# Substitutions in a minibinder against a Bacteroidota (2Fe-2S)-binding protein

Target, a (2Fe-2S)-binding protein from Bacteroidota: MTDGLVKISILDAEGTETSLKLPLDISMNLMEVLKGEGYPVEAVCGGMALCATCRIRILEGGEQLPPRNDAEEDMLDTLPDTEPEHRLACQISDFSKIDGMRFQLDPAE

Starting design, a 78-residue minibinder: SAAELRERIQTWAKYIIRFMDAAARNPAENTGDTQRRIAEMKRRFREMIQRLLREMGEDYLADQLSPEAIDRILDLLR

The predicted pose of the binder on its target:
Amino acid sequence: MTDGLVKISILDAEGTETSLKLPLDISMNLMEVLKGEGYPVEAVCGGMALCATCRIRILEGGEQLPPRNDAEEDMLDTLPDTEPEHRLACQISDFSKIDGMRFQLDPAE
Amino acid sequence: SAAELRERIQTWAKYIIRFMDAAARNPAENTGDTQRRIAEMKRRFREMIQRLLREMGEDYLADQLSPEAIDRILDLLR
Repeated sequence: MTDGLVKISILDAEGTETSLKLPLDISMNLMEVLKGEGYPVEAVCGGMALCATCRIRILEGGEQLPPRNDAEEDMLDTLPDTEPEHRLACQISDFSKIDGMRFQLDPAE
Repeated sequence: SAAELRERIQTWAKYIIRFMDAAARNPAENTGDTQRRIAEMKRRFREMIQRLLREMGEDYLADQLSPEAIDRILDLLR
């Protein structure tokens, strides 16, 4: 087993930044990580891009993420104020692509 | 290094425990797929502990580490 941790940063509305170390190759998506940290996300849809509680705004370090898939694009298209830097955390499961990423939760109403 | 492997083991334990606790709190999330994912996480976690034990010269302990012991270790780390 090789050392396989990546570091991400979460910015809250007050400007406080929280850093997390995430294990590579663990069978979880970013929404499940955030729920485990106590953030107000719903995991009821099982990561199928069916709800907006896991919408995030990527501030830095999102360049290596794959493009939005069709389900993610469809869900984001239904939400108000969606911008190019918005992604659904439930669609981010390859943590090797997010080392150094900074983001904030930005759920739709 | 052994220090890096220890940190990785601790981080895996944290997220496995949190994932299991979330599934227990919400029956809609506690599906057969969720249980398969937990079993795989535990299997990989066991392998990391075995590797650490062998790096420490504790080959016998690594060989004795059963899948059932992983549940006890996760409970102790909770």

The site combines a nonpolar patch on the target (Leu5, Leu22, Pro23, Ile26, Met28, Val33) with charged residues including Asp3, Lys21, Asp25, Glu32, Lys35 and Glu37. The binder's first helix lies across the patch, and its second meets the target loop from Asp25 to Met28. All structures and binding effects here are computed, and none has been measured.

Each mutant is made from, and compared with, the parent sequence, meaning the best design up to that point. Substitutions always refer to the binder.

## Glu7→Gln/Ile16→Met/Phe19→Leu

Relative to the parent sequence, Glu7→Gln/Ile16→Met/Phe19→Leu leaves the predicted interaction about as strong. Gln7 still rests against target Leu5 but, being neutral, loses the salt bridge to Lys21. Leu19 retains contact with target Met28 and Glu32, and Met16 stays peripheral. A new salt bridge from binder Arg8 to target Asp25 may offset the lost one. The starting design remains the parent.

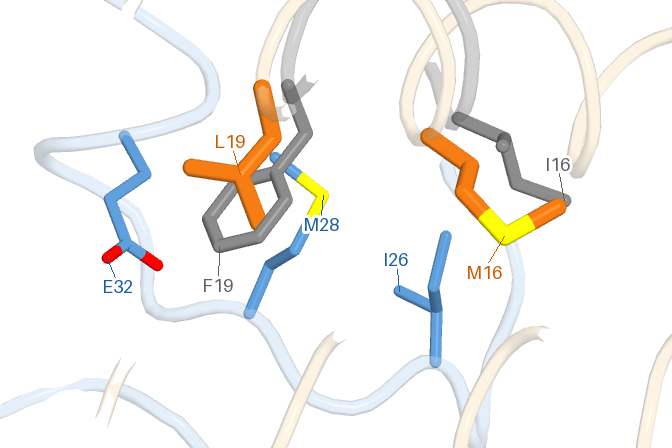
Phe19→Leu and Ile16→Met beside target Ile26, Met28 and Glu32, with old side chains gray, new ones orange and target residues blue. Each close-up shows one of several predicted models, with close polar atoms joined by dashes; only those that persist from model to model count as bonds in the text.

## Glu7→Ala/Phe19→Glu/Arg37→Gln

The Glu7→Ala/Phe19→Glu/Arg37→Gln mutant shows a large loss in predicted affinity and is discarded. It cannot be placed reliably on the target, so its contacts are unknown. The substitutions remove the charges that pair with target Lys21 and Glu32, and replace the ring against target Met28 with a carboxylate that could repel Glu32. Any of these may contribute.

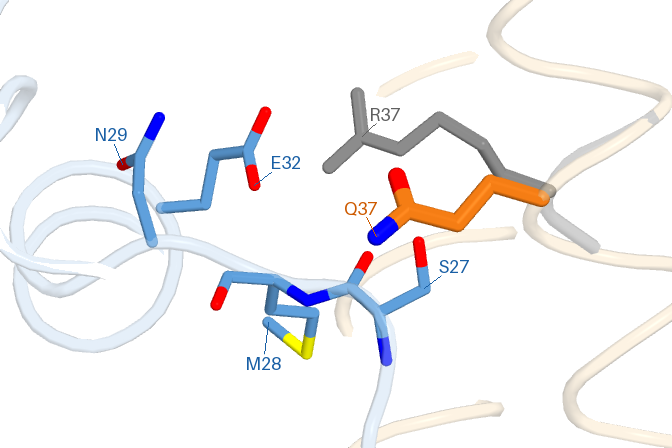
Arg37→Gln, overlaid on the earlier design's pose, near target Ser27, Met28, Asn29 and Glu32.

## Glu7→Asn

Predicted binding after Glu7→Asn is worse than that of the parent, which is retained. The shorter, neutral side chain forms no salt bridge with target Lys21 and only grazes Leu5. Since the Gln7 mutant holds its Leu5 contact and fares better, albeit with other substitutions, reach may matter alongside charge.

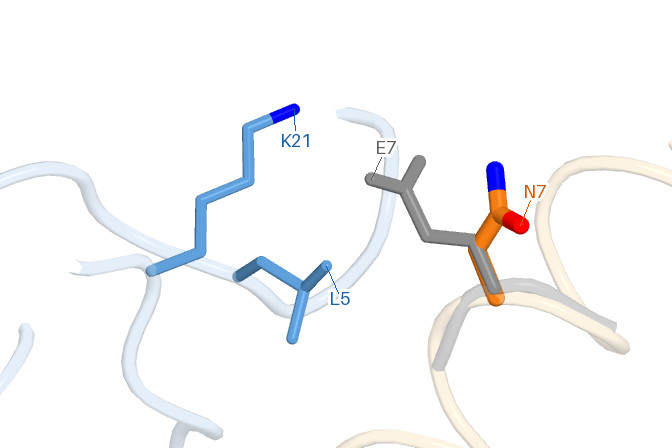
Glu7→Asn beside target Leu5 and Lys21.

## Thr11→Val

Thr11→Val strengthens the predicted interaction relative to the parent. Threonine contacts target Leu5 and Pro23, and valine extends this to Lys21 and Leu22. The two side chains have similar shapes, so exchanging a hydroxyl for a methyl probably suits the largely nonpolar surroundings. Although binder Glu4 loses contact with target Asp3, this mutant becomes the parent.

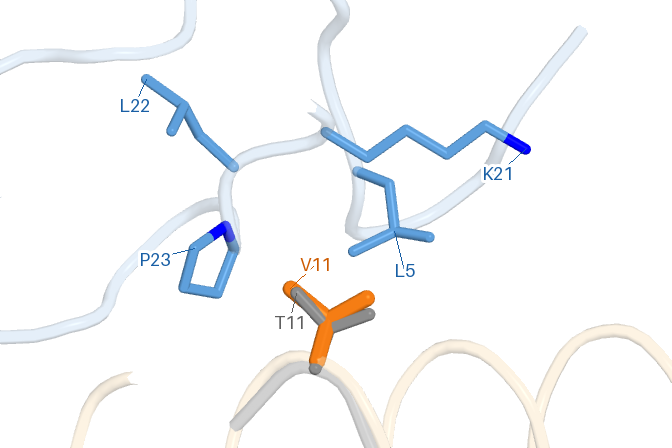
Thr11→Val among target Leu5, Lys21, Leu22 and Pro23.

## Arg8→Leu/Ala22→Glu/Gly32→Ala

Modelled against the target, Arg8→Leu/Ala22→Glu/Gly32→Ala gains affinity. Leu8 covers target Gly4 and Leu5 as arginine does, but without a charge. Glu22 forms a salt bridge with target Lys35, which alanine hardly reaches, and binder Glu7 adds a hydrogen bond to target Thr2. Ala32 has no persistent target contact, though it may stabilize the second helix. The contributions cannot be separated, and all three substitutions are carried forward.

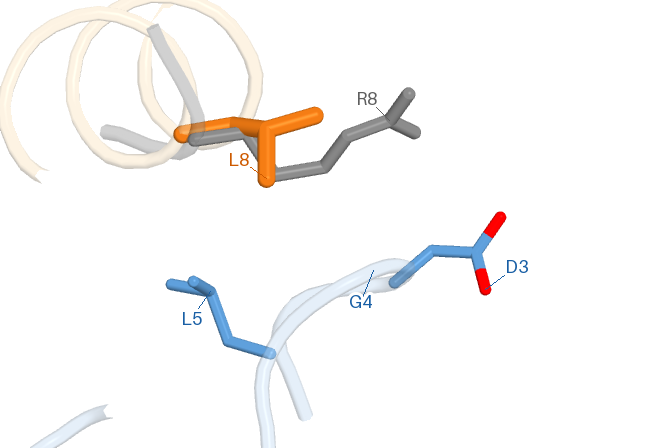
Arg8→Leu beside target Asp3, Gly4 and Leu5.

## Glu4→Asp/Lys14→Arg/Phe19→Gln

Binding after Glu4→Asp/Lys14→Arg/Phe19→Gln is predicted to fall below that of the parent. Asp4 preserves contact with target Thr2, but Arg14, despite its charge, does not maintain lysine's salt bridge to target Glu37. Polar Gln19 only skims target Met28, and binder Tyr15 loses its hydrogen bond to target Glu37. Loosening around both Met28 and Glu37 may explain the result, and the mutant is dropped.

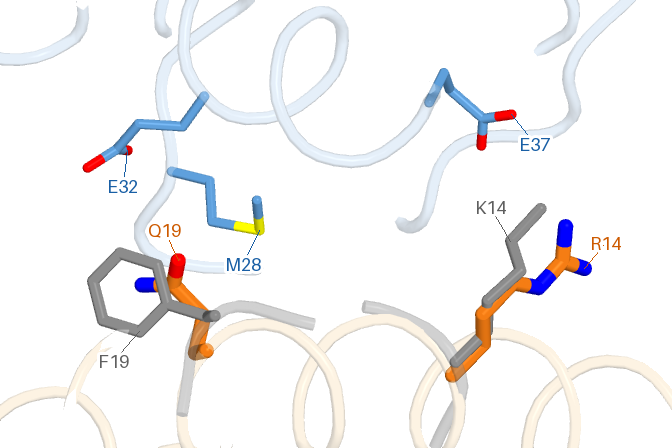
Phe19→Gln and Lys14→Arg near target Met28, Glu32 and Glu37.

## Val11→Thr/Trp12→Tyr

Compared with the parent, Val11→Thr/Trp12→Tyr makes the predicted interaction neither clearly stronger nor weaker. Thr11 still meets target Leu5 and Pro23. Tyr12 covers target Pro23, Asp25 and Ile26 as tryptophan does, and adds a hydrogen bond to the Asp25 backbone. That bond may compensate for reversing the earlier valine substitution. The parent is unchanged.

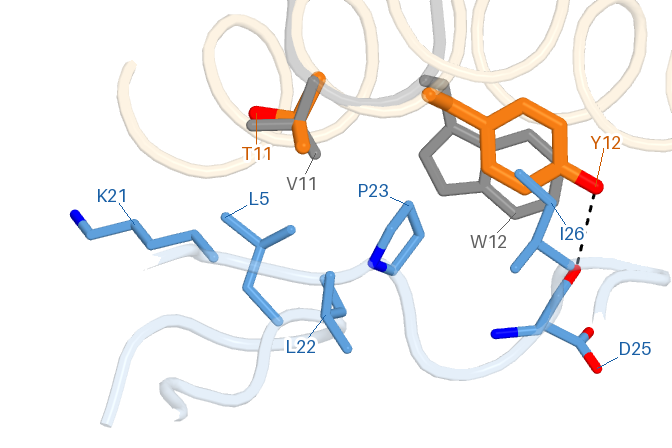
Trp12→Tyr and Val11→Thr along target Leu5, Lys21, Pro23, Asp25 and Ile26.

## Glu29→Gln

The Glu29→Gln mutant shows essentially no change in computed affinity and is not adopted. This loop residue pairs with target Lys35 in the starting design, but in the present parent it merely brushes target Ala43, as does glutamine. Its charge may be dispensable now that binder Glu22 engages that lysine.

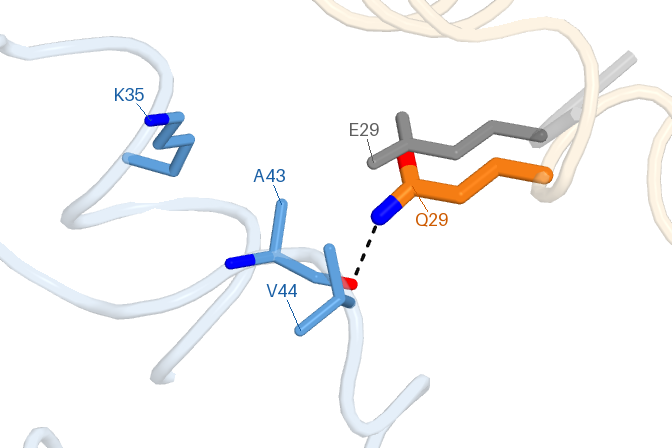
Glu29→Gln near target Lys35, Ala43 and Val44.

## Glu7→Arg/Leu8→Glu/Ile16→Leu

Predicted binding after Glu7→Arg/Leu8→Glu/Ile16→Leu is far worse than that of the parent, and the mutant is rejected. Arg7 loses glutamate's contacts with target Thr2, Leu5 and Lys21, plausibly because the lysine repels it. Glu8 still lies against target Gly4 and Leu5, but puts a charge on a nonpolar surface. Leu16, like isoleucine, has only marginal contact with target Ile26.

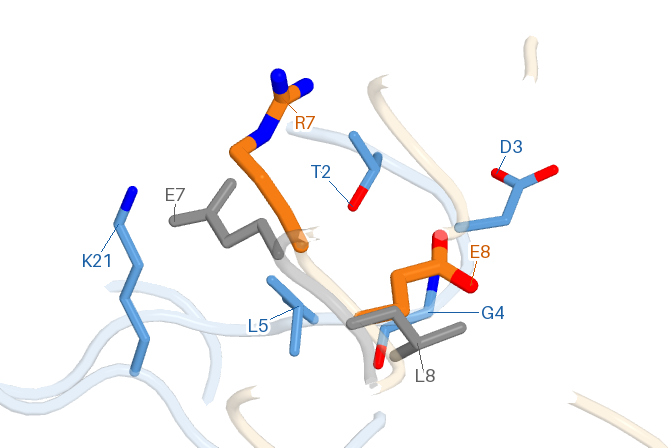
Leu8→Glu and Glu7→Arg near target Thr2, Asp3, Gly4, Leu5 and Lys21.

## Ile16→Leu/Leu52→Arg

Relative to the parent, Ile16→Leu/Leu52→Arg makes the modelled interaction stronger. Leu52 has no lasting target contact, whereas Arg52 reaches from the second helix to target Asp3, forming a salt bridge and a backbone hydrogen bond. Binder Leu8 also gains contact with target Thr2. Leu16 remains peripheral, so the arginine is the likelier cause, although it is not tested alone. Both substitutions enter the parent sequence.

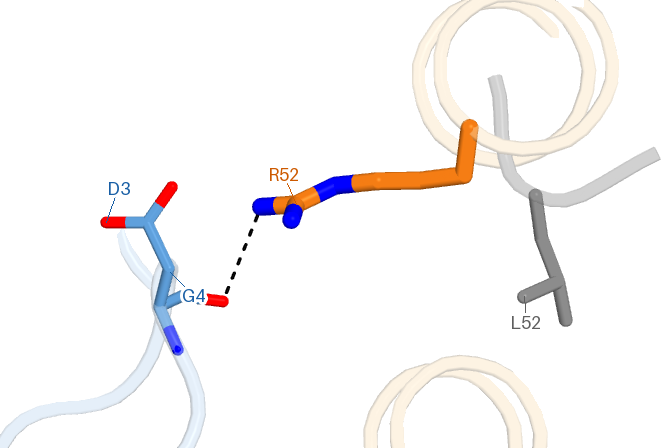
Leu52→Arg near target Asp3 and Gly4, with the old binder overlaid on the new pose.

## Glu7→Ser/Phe19→Ile

Modelled against the target, Glu7→Ser/Phe19→Ile loses a great deal of affinity. Ser7 gives up the hydrogen bond to target Thr2 and the salt bridge to Lys21, and scarcely reaches Leu5. Ile19 contacts target Met28 but no longer Glu32. Both side chains are smaller than those they replace, which may loosen the first helix at separate points. Neither is kept.

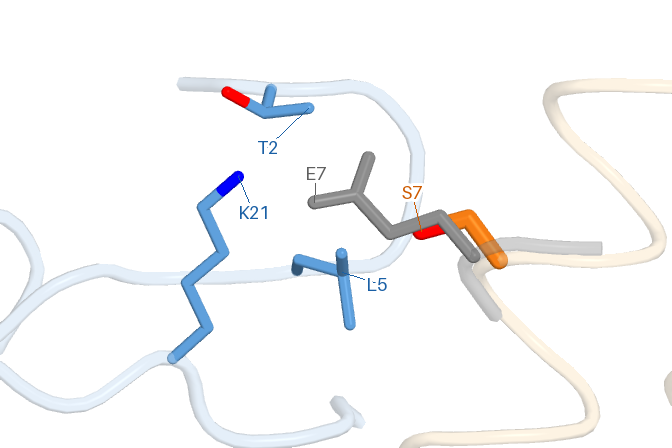
Glu7→Ser beside target Thr2, Leu5 and Lys21.

## Trp12→Lys

Binding after Trp12→Lys is expected to be much poorer than that of the parent, so tryptophan stays. Lysine contacts target Pro23 and Ile26 and hydrogen-bonds to the Leu24 backbone, but loses contact with Asp25. Binder residues 4, 7 and 8 also disengage from target Thr2. Given that tyrosine is tolerated in an earlier mutant, this position appears to need a broad ring, which a flexible, charged chain cannot replace.

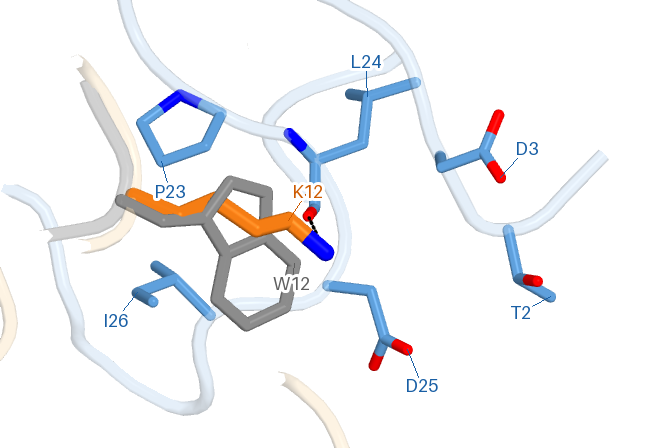
Trp12→Lys near target Pro23, Leu24, Asp25 and Ile26.

## Phe19→Leu

On its own, Phe19→Leu makes the predicted interaction far weaker than the parent's and is discarded. Leucine loses contact with target Met28 and only grazes Glu32, and the binder's contacts with target Thr2 also disappear. In the first mutant, with different accompanying residues, Leu19 reaches Met28 and causes no net loss. Its effect therefore seems to depend on whether the rest of the binder lets it reach the methionine.

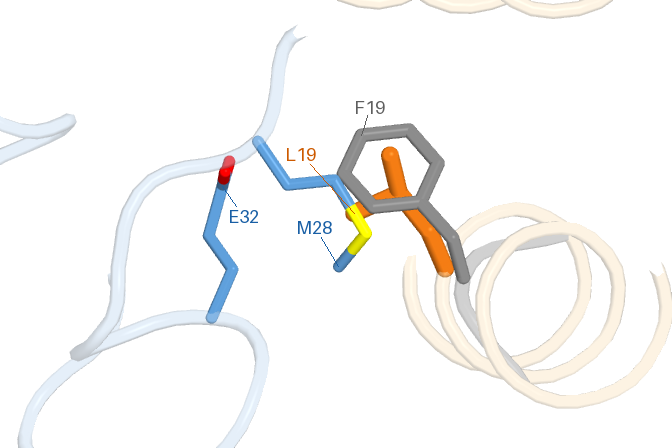
Phe19→Leu beside target Met28 and Glu32.

## Val11→Ala

The Val11→Ala mutant shows about the same predicted affinity as the parent, which keeps valine. Alanine only lightly touches target Leu5, Lys21 and Pro23, so the contacts alone do not explain the tolerance. Its strong helix propensity may compensate, and valine's earlier advantage may owe more to removing the threonine hydroxyl than to close packing.

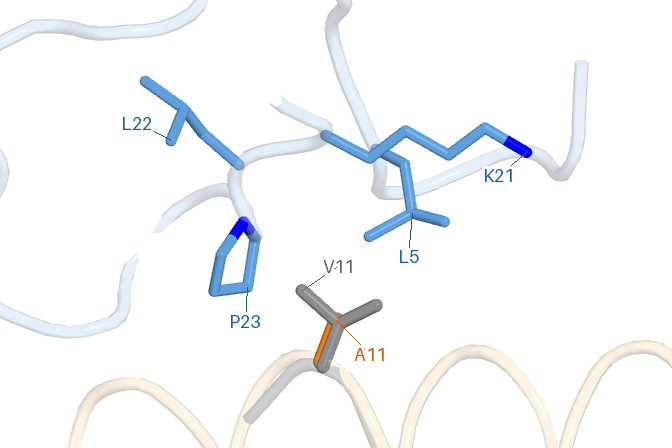
Val11→Ala among target Leu5, Lys21, Leu22 and Pro23.

## Phe19→Tyr/Arg44→Lys

Predicted binding after Phe19→Tyr/Arg44→Lys is worse than that of the parent. Tyr19 stays against target Glu32 but loses Met28. Lys44 hydrogen-bonds to target Ser27 but lacks arginine's hydrogen bond to the Asp25 backbone. Either loss could account for the decline, even though both substitutions are chemically conservative, and neither is carried forward.

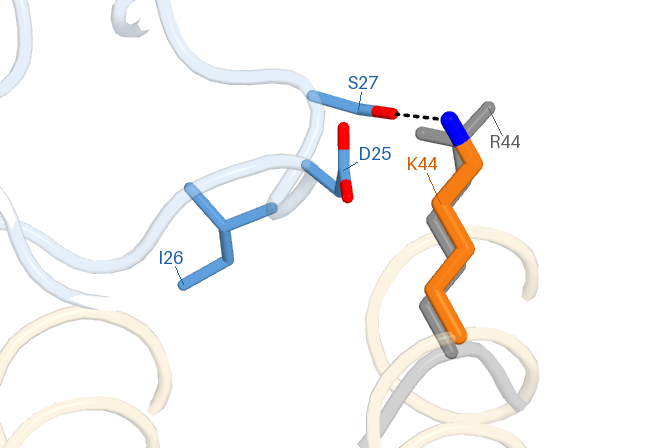
Arg44→Lys beside target Asp25, Ile26 and Ser27.

## Glu7→Arg

Relative to the parent, Glu7→Arg alone greatly weakens the computed interaction and is rejected. Arginine holds none of glutamate's contacts with target Thr2, Leu5 or Lys21, and the salt bridge from binder Arg52 to target Asp3 is also lost. Reversing this charge is thus sufficient for a large penalty, consistent with repulsion by the target's Lys21.

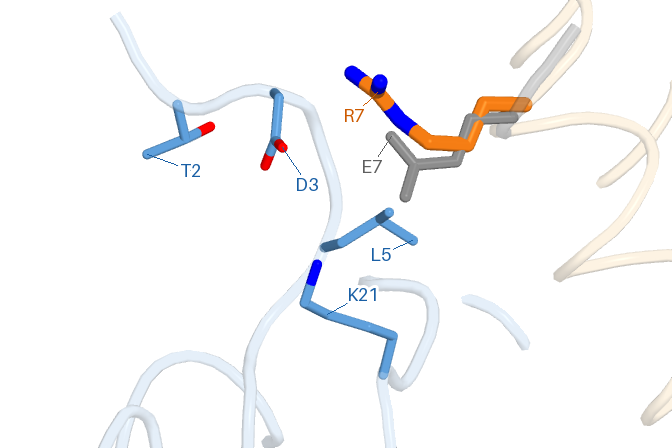
Glu7→Arg near target Thr2, Asp3, Leu5 and Lys21.

## Glu4→Thr

Modelled against the target, Glu4→Thr brings no appreciable change in affinity and is not adopted. Threonine leaves target Thr2 and just brushes Asp3, while binder Glu7 and Leu8 also lose their Thr2 contacts. Those contacts therefore appear to contribute little, and their loss probably does not explain the declines in other mutants.

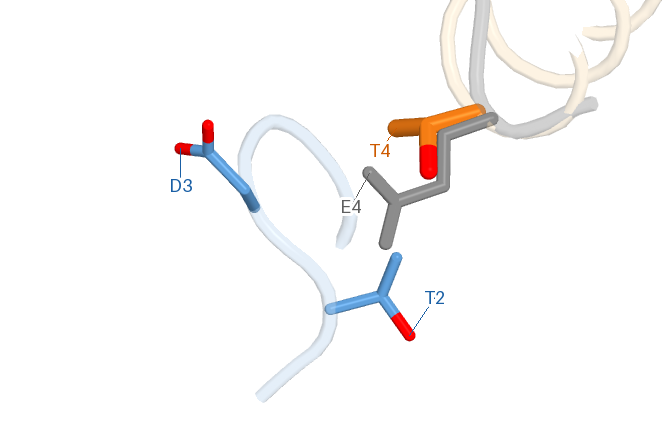
Glu4→Thr beside target Thr2 and Asp3.

## Leu8→Ala

Binding after Leu8→Ala is predicted to be worse than that of the parent. Leucine spans target Thr2, Gly4 and Leu5, whereas alanine reaches only Leu5. Binder Val11 also loses contact with target Pro23, and a new hydrogen bond from binder Trp12 to the target Gly4 backbone does not appear to compensate. A larger nonpolar side chain probably covers this surface better, and leucine is retained.

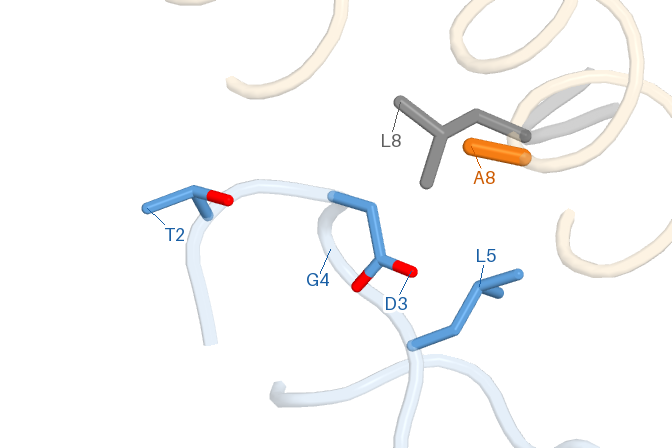
Leu8→Ala near target Thr2, Asp3, Gly4 and Leu5.

## Final design

The best design carries Arg8→Leu/Thr11→Val/Ile16→Leu/Ala22→Glu/Gly32→Ala/Leu52→Arg. Its interface is modelled with confidence, and its predicted binding is far better than that of the starting design.

Final sequence: SAAELRELIQVWAKYLIRFMDEAARNPAENTADTQRRIAEMKRRFREMIQRRLREMGEDYLADQLSPEAIDRILDLLR

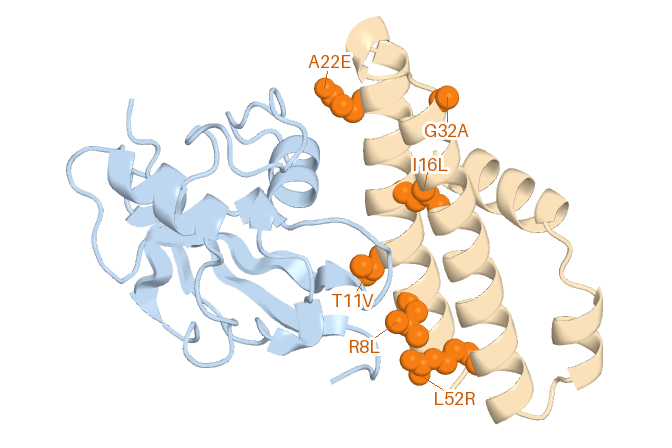
The final complex, with the target pale blue, the binder pale orange and side chains that differ from the start as orange spheres.

## What the target favors

The predictions favor a nonpolar face on the binder's first helix. Position 8 suits leucine over target Gly4 and Leu5, position 11 accepts valine or alanine, and position 12 needs an aromatic ring over target Pro23 and Ile26. At position 19, phenylalanine holds target Met28 most dependably. Binder Tyr15, never substituted, spans the patch and hydrogen-bonds to target Glu37.

Around this face, the models favor complementary charges with enough reach. The best supported is binder Glu7, facing target Lys21. Binder Glu22 and Arg52, each introduced with other substitutions, pair with target Lys35 and Asp3. Binder Lys14 and Arg18 meet target Glu37, binder Arg37 meets target Glu32, and binder Arg44 bonds to the target Asp25 backbone, though none is tested alone. Binder positions 4, 16 and 29 appear more permissive.

The changes predicted to be worth avoiding are a short or positive side chain at position 7, alanine at 8, lysine at 12, and any replacement at 19 that gives up contact with the target's Met28.